User: The target is a thioredoxin family protein from Bacteroidota.

Target sequence: MKKLTLILGISLAVFLSGLQFESYAQTKKVNPELDSLAKPYHPEADAQKDIDSLVVLAKKENKNIIIQAGGNWCIWCLRFNNFIHQNKTIDELLNQNFVYYHLNFSPENKNEAVFNKYAPGKGNEYGYPFFIVMDSNEKVLTTRESGNLEAGKGYDETKVLDFFKEWLPKK

Starting minibinder: QQQDLEGLSAEELAERIREAQDSPLGREFQKFLMKNGLGDYVFMFFILEAIEDEEEFKEMARKILRYYEDFLEELEQ

Co-folded model of the target and the binder:
């Protein structure tokens, strides 16, 4: 499996003298799970353009929008993404009722304007991941931290289901 | 109370960081860092292993673990 961190390691310095010595770049795996999880955040994306397109889709399909704020650096963000895809009940509920978007917050792109528009101050208040739920008219219905959804090193199925069910689109 | 982090090897520091990451308090530590204007250290807390130079790794790991100790002390107050 290819690692995204290797993209950042290619610099002009690799070309010079370091190639002639044994690498002392130790792969001290602090948390190897991070490398194995899917990386759904795209720092290079135009988040406002993406959200605008998803609002159109949500309106067409009578869905609400769940935005998961976070980044590929964030093990708890990646764990949540994995959890909702591995749980068939949650995955089906989400696919039927919501458009799901990963809003990037990272050193490369902090998306300040987008965060200030939809969730001012919430990153500092909640940490990551956190959630923004909107209707198809771009009305923010709620924001929510992830702490109460945790169980051990993962997430609680019932609590996550209850959260999403609370914000189902009106029929 | 405070641990002598200067004497720890890179491997020992990595284990301490992993323990903090896996702790139920890891997200609360993120909030502590964000609230105190230390948001850039939130990223490094999770991707320290991308630091190739051993001495740079150790210096950053020690700094993060000292912030973690400060966080734990704040919780006790």
């Amino acid at each position: 499996m290819k690692k995204l961190t290797l993209i950042l390691g290619i610099s002009l310095a690799v070309f010079l003298s370091g190639l002639q010595f044994e690498s002392y770049a130790q792969t001290k795996k602090v948390n190897p799970e991070l490398d194995s999880l899917a990386k759904p955040y795209h720092p290079e994306a135009d988040a406002q353009k993406d959200i605008d397109s998803l609002v159109v889709l949500a309106k067409k399909e009578n869905k609400n929008i769940i935005i998961q704020a976070g980044g590929n650096w964030c093990i708890w963000c990646l764990r949540f993404n994995n959890f909702i895809h591995q749980n068939k009940t949650i995955d089906e509920l989400l696919n039927q009722n919501f458009v799901y978007y990963h809003l990037n917050f990272s050193p490369e792109n902090k998306n300040e304007a987008v965060f200030n528009k939809y969730a001012p101050g919430k990153g500092n208040e909640y940490g990551y991941p956190f959630f923004i739920v909107m209707d198809s008219n771009e009305k923010v219905l709620t924001t929510r931290e992830s702490g109460n959804l945790e169980a051990g090193k993962g997430y609680d199925e019932t609590k996550v289901l209850d959260f999403f069910k609370e914000w189902l689109p009106k029929k | 109370q405070q641990q002598d982090l200067e004497g720890l090897s890179a491997e020992e520091l990595a284990e301490r960081i992993r323990e903090a990451q896996d702790s139920p308090l890891g997200r609360e530590f993120q909030k502590f860092l964000m609230k105190n204007g230390l948001g850039d250290y939130v990223f490094m807390f999770f991707i320290l292993e991308a630091i190739e130079d051993e001495e740079e790794f150790k210096e950053m790991a020690r700094k993060i673990l000292r912030y973690y100790e400060d966080f734990l002390e704040e919780l006790e107050q």

All structures and effects on binding here are computed, not measured.

Would R27Y, Q30L and F57Y strengthen the binder's grip? Its Arg27 forms salt bridges with target Glu145 and Glu150, Gln30 hydrogen-bonds to the target's Tyr128 backbone, and Phe57 rests on target Lys28 and Val30.

Expert: No, the predicted grip is far weaker. No reliable pose emerges, so the cause is uncertain, though leucine cannot make glutamine's side-chain hydrogen bond.

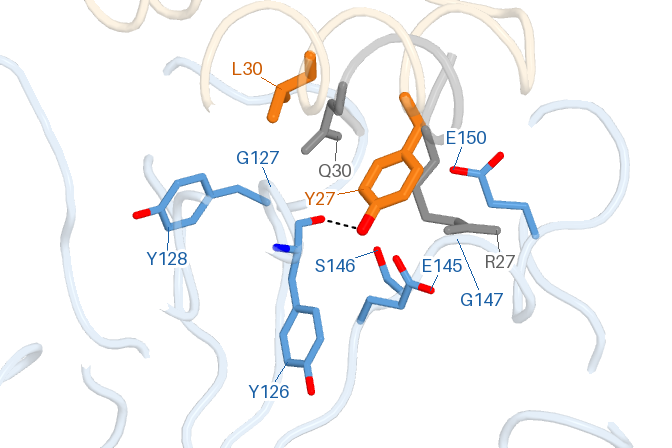
R27Y and Q30L near target Tyr128, Glu145 and Glu150, with old side chains gray, new ones orange and target residues blue. The close-ups each come from a single predicted structure, whose polar contacts are dashed; some don't hold up in repeat predictions, and the text doesn't count them.

User: What would you expect from P24Y and F57D? Loop residue Pro24 grazes target Glu150, while Phe57 covers target Lys28 and Val30.

Expert: Expect weaker binding. Neither replacement keeps a steady contact, and binder Glu49 loses its bond to the target's Val30 backbone. Aspartate probably suits this nonpolar contact poorly.

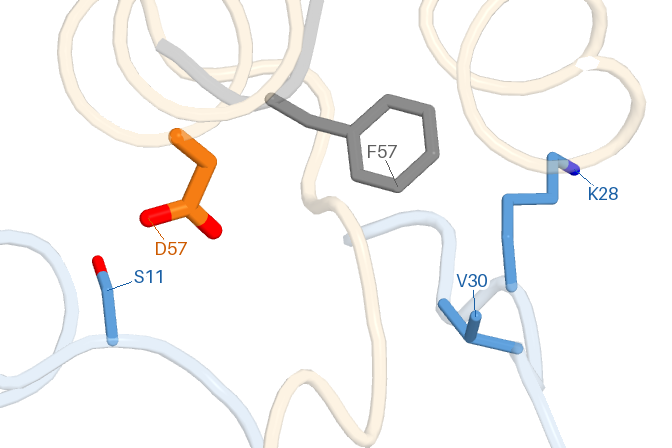
F57D near target Lys28 and Val30.

User: Do Q30I and E49Y weaken or strengthen the association? Gln30 and Glu49 hydrogen-bond to the target backbone at Tyr128 and Val30, respectively.

Expert: They weaken it in the prediction. Tyr49 meets target Lys28 and bonds to Asp35, but Ile30 only brushes target Gly127. The lost bonds to the backbone may outweigh these gains.

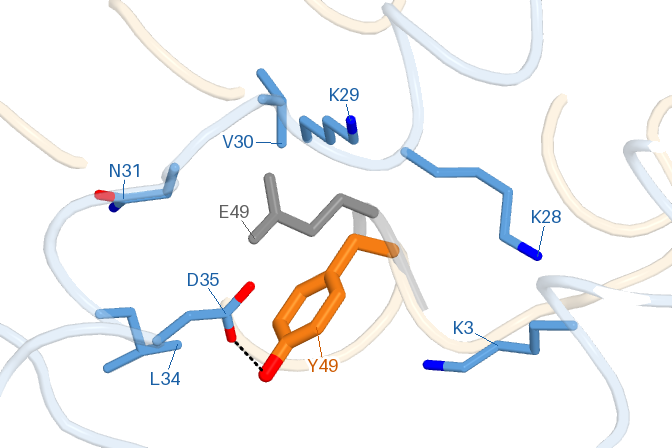
E49Y near target Lys28, Val30 and Asp35.

User: With K31H, F43Q and F46R, does the binder hold on as well? Lys31 contacts target Tyr126 and Glu145, Phe43 nestles among target Trp73, Phe105, Ser106, Pro107 and Lys110, and Phe46 meets target Trp73 and Ile75.

Expert: No, it is predicted to hold far less well, with no dependable pose. Polar replacements plausibly fit badly on the hydrophobic surface around target Trp73.

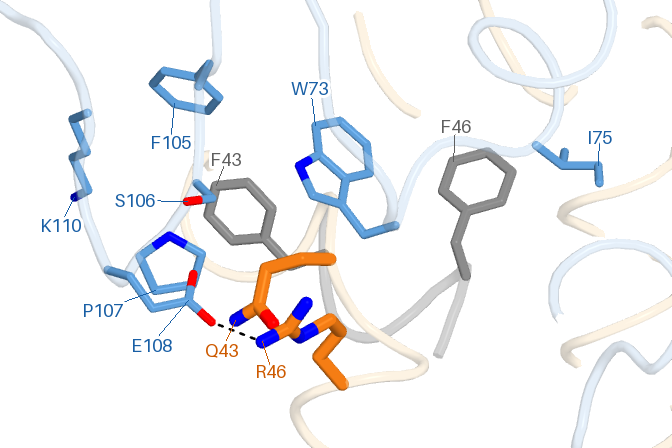
F43Q and F46R near target Trp73, Ile75 and Phe105.

User: Do Q21R and F45N compromise recognition? Gln21 hydrogen-bonds to target Asn31, while Phe45 has no stable target contact.

Expert: No, predicted recognition improves, making this the running best. Asn45 bonds to the target's Trp73 backbone, while Arg21 only skims the surface. The new bond may help, but neither mutation is tested alone.

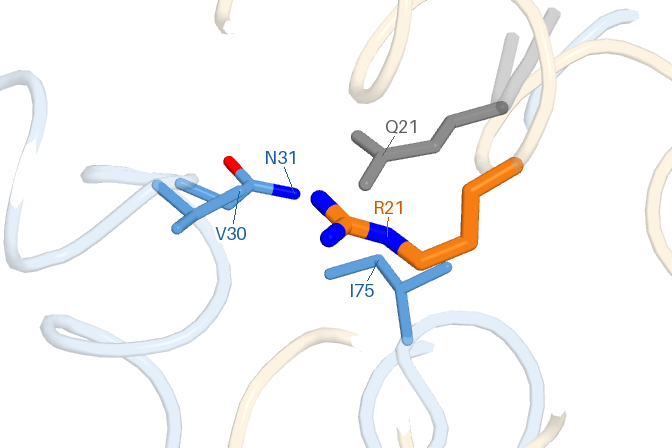
Q21R near target Val30, Asn31 and Ile75.

User: What is your verdict on adding P24L, K31S and I51W? Pro24 lightly touches the target around Trp76, Lys31 lies against target Tyr126, and Ile51 grazes target Lys28.

Expert: Unfavourable; predicted binding falls sharply. The pose is unresolved, but shortening Lys31 may sacrifice packing, and losing proline may loosen the binder's loop.

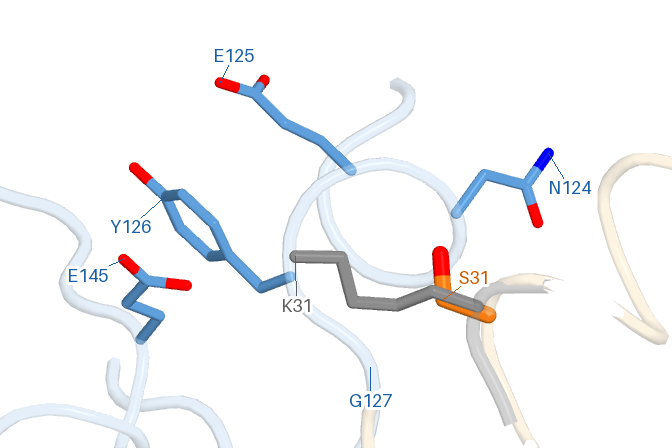
K31S laid onto the earlier design's pose, near target Glu125 and Tyr126.

User: Would I17M and V42W strengthen the grip? Ile17 brushes target Val30, and Val42 sits against target Trp73.

Expert: No, the modelled grip is much weaker, and no trustworthy pose appears. Tryptophan may be too bulky for valine's place beside the target's ring.

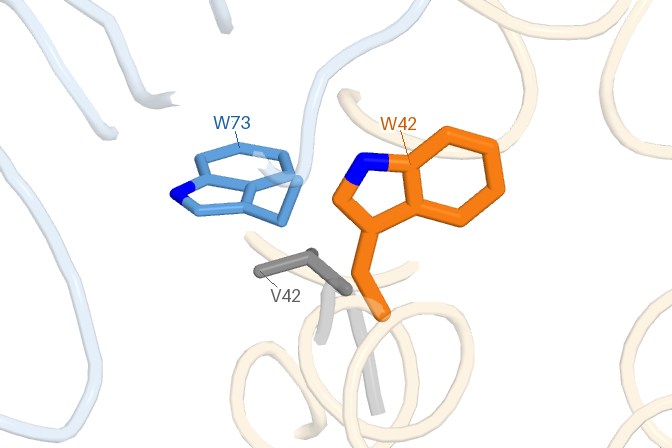
V42W beside target Trp73.

User: What should I expect from R21W and F43M? Arg21 skims the target around Val30 and Ile75, and Phe43 occupies the target's Trp73 and Phe105 patch.

Expert: Expect much weaker binding. Trp21 rests on target Val30, while Met43 keeps target Trp73, Ser106 and Pro107 but loses Phe105 and Lys110. Binder Asp22 and Gln30 also lose contacts. Methionine probably covers the patch less fully than a ring.

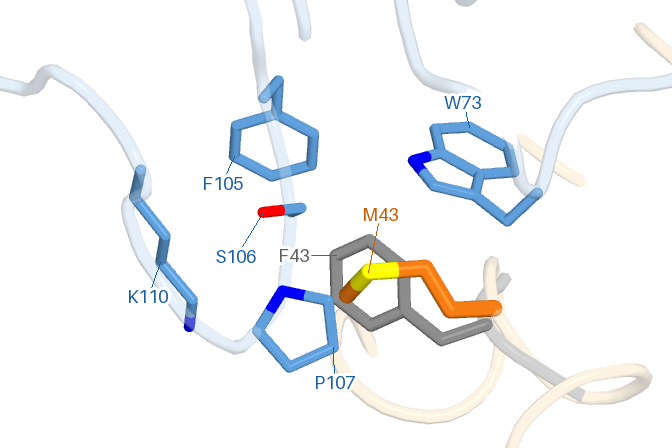
F43M near target Trp73, Phe105 and Lys110.

User: Do G26L, N45S and F57T weaken or strengthen the association? Gly26 grazes target Trp76, Asn45 bonds to the target's Trp73 backbone, and Phe57 now rests on target Thr27.

Expert: They greatly weaken the predicted association, leaving no credible pose. Leucine might crowd target Trp76, or the smaller residues at 45 and 57 might fall short of their partners.

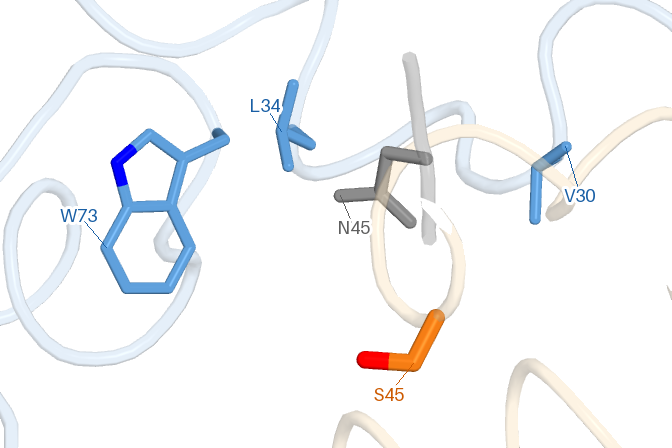
N45S laid onto the earlier design's pose, near target Val30, Leu34 and Trp73.

User: Does the Q30A, M34L and I51Y variant hold on as well? Gln30 bonds to the target's Tyr128 backbone, Met34 contacts target Gly123, Asn124 and Tyr128, and Ile51 brushes target Lys28.

Expert: No, its computed hold is far poorer. The new contacts are uncertain, but alanine cannot supply Gln30's hydrogen bond, which may contribute.

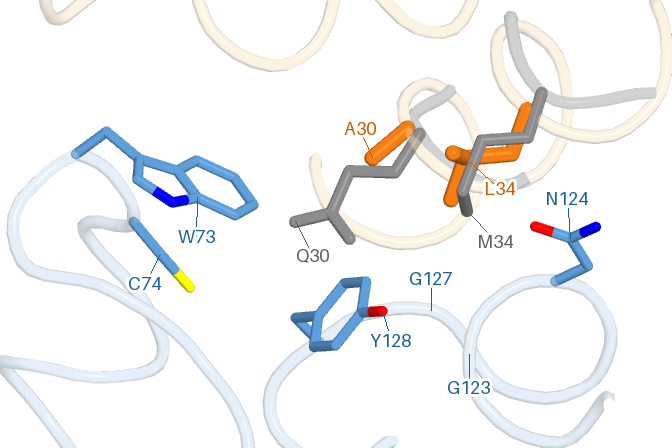
M34L and Q30A near target Trp73, Asn124 and Tyr128.

User: Do R27P and F43R compromise recognition? Arg27 pairs with target Glu145 and Glu150, and Phe43 lies against target Trp73 and Phe105.

Expert: Yes, predicted recognition suffers severely, with no reliable pose. Proline may disrupt the binder's second helix, and Arg43 would bring charge to a largely nonpolar patch beside target Lys110.

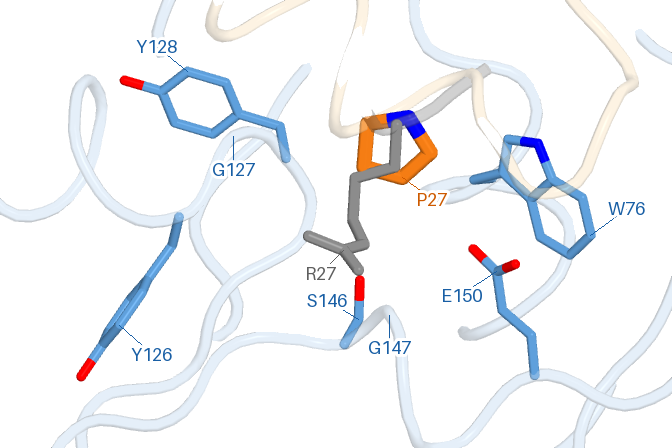
R27P near target Tyr126, Tyr128 and Glu150.

User: What verdict would you give G26N, F46I and A50Q? Gly26 scarcely reaches target Trp76, Phe46 contacts target Trp73 and Pro107, and Ala50 has no steady target partner.

Expert: Favourable; predicted binding rises, and this variant becomes the running best. Asn26 settles against target Trp76, Ile46 keeps phenylalanine's partners, and Gln50 makes no lasting contact. The added packing may help, though no mutation's share is isolated.

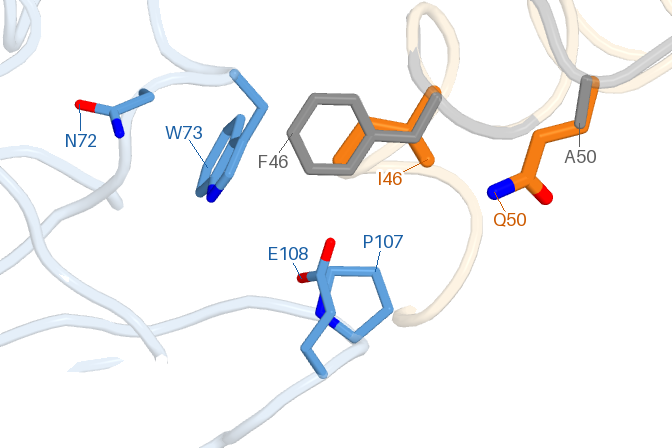
F46I and A50Q near target Trp73 and Pro107.

User: Would adding P24T and F43Y tighten the grip? Pro24 now leans on target Trp76, and Phe43 retains its patch around target Trp73.

Expert: No, the predicted grip weakens. Thr24 still meets target Trp76, but Tyr43 loses target Ser106 and Lys110, and binder Asn45 loses its bond to target Trp73. Tyrosine's hydroxyl may disturb the fit.

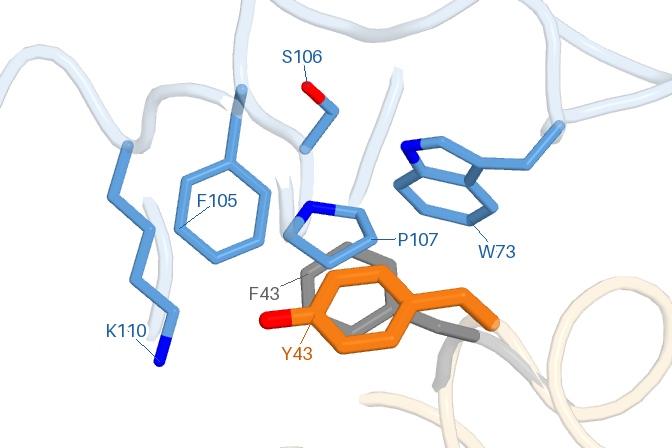
F43Y near target Trp73, Ser106 and Lys110.

User: What would you expect from R21Q and F57I? Arg21's backbone bonds to target Trp76, and Phe57 now contacts target Tyr24.

Expert: Expect stronger binding, so this is the new running best. Restored Gln21 keeps the backbone bond, and Ile57 meets target Thr27. Binder Asp22 gains a salt bridge to target Lys153, and binder Lys31 bonds to the target's Glu125 backbone. A better overall fit may explain the gain, and Arg21 appears dispensable.

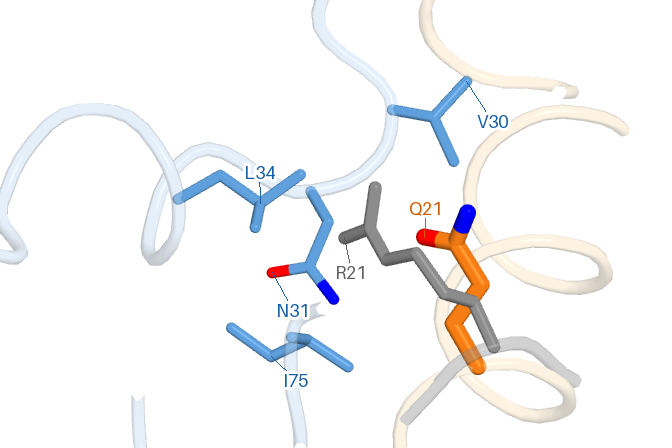
R21Q near target Val30, Asn31 and Ile75.

User: Do S23I, F43Y and E49Q weaken or strengthen the association? Ser23 and Glu49 bond through their backbones to target Trp76 and Lys28, respectively, while Phe43 sits in the target's Trp73 patch.

Expert: They weaken it greatly in the prediction. Ile23 and Tyr43 keep the old contacts, but Gln49 loses its bond, as does binder Lys31, and binder Asn45 leaves target Leu34. These changes do not clearly explain so large a drop.

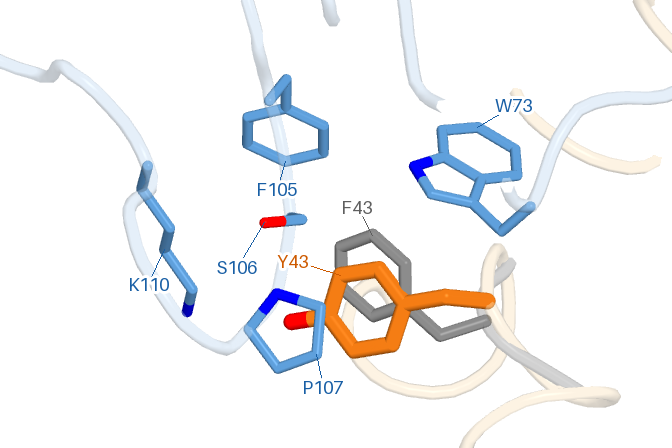
F43Y near target Trp73, Phe105 and Pro107.

User: With A14L, N26S and R27L, does the binder hold on as well? Ala14 touches target Val30, Asn26 meets target Trp76, and Arg27 pairs with target Glu145 and Glu150.

Expert: Yes, about as well by prediction, so the running best stays. Leu14 keeps target Val30, Ser26 only grazes target Trp76, and Leu27 lies on target Gly127 and Tyr128. That packing, and a salt bridge from binder Lys31 to target Glu145, may offset arginine's loss.

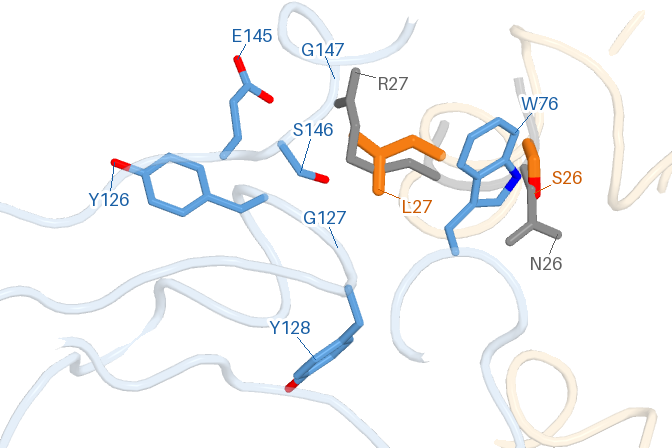
R27L and N26S near target Trp76, Gly127 and Tyr128.

User: Which design is best overall, and what does this target want?

Expert: The best carries G26N, F45N, F46I, A50Q and F57I. It is predicted to bind far better than the start, with a confidently modelled interface.

Final sequence: QQQDLEGLSAEELAERIREAQDSPLNREFQKFLMKNGLGDYVFMNIILEQIEDEEEIKEMARKILRYYEDFLEELEQ

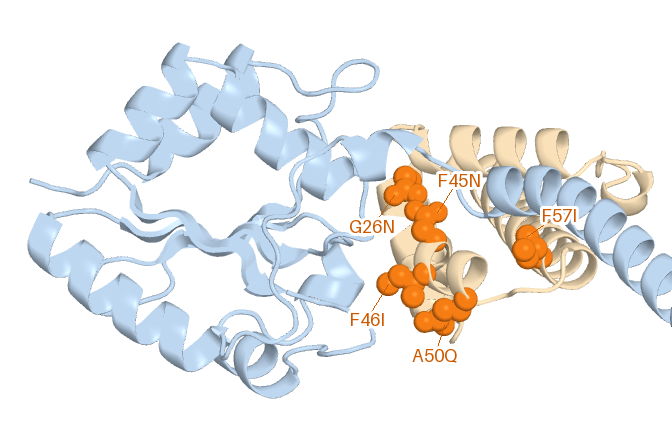
The final complex, with the target pale blue, the binder pale orange and side chains differing from the start as orange spheres.

The predictions favour hydrophobic cover around target Trp73, supplied by binder Val42, Phe43 and Ile46, and a glutamine at binder position 30 to bond with the target's Tyr128 backbone. Every variant replacing Phe43 or Gln30 ranks lower, though each carries other mutations.

They also favour, less certainly, asparagine at binder positions 26 and 45, beside target Trp76 and Leu34, lysine at 31 and a nonpolar residue at 57. Binder Asp22 complements target Arg79 and Lys153, and binder Asp40 complements target Lys110, whereas the salt bridges of binder Arg27 seem replaceable.

The combinations that fare poorly suggest avoiding charged or polar residues at binder positions 43 and 46, great bulk at 42, aspartate at 57 and proline within the second helix.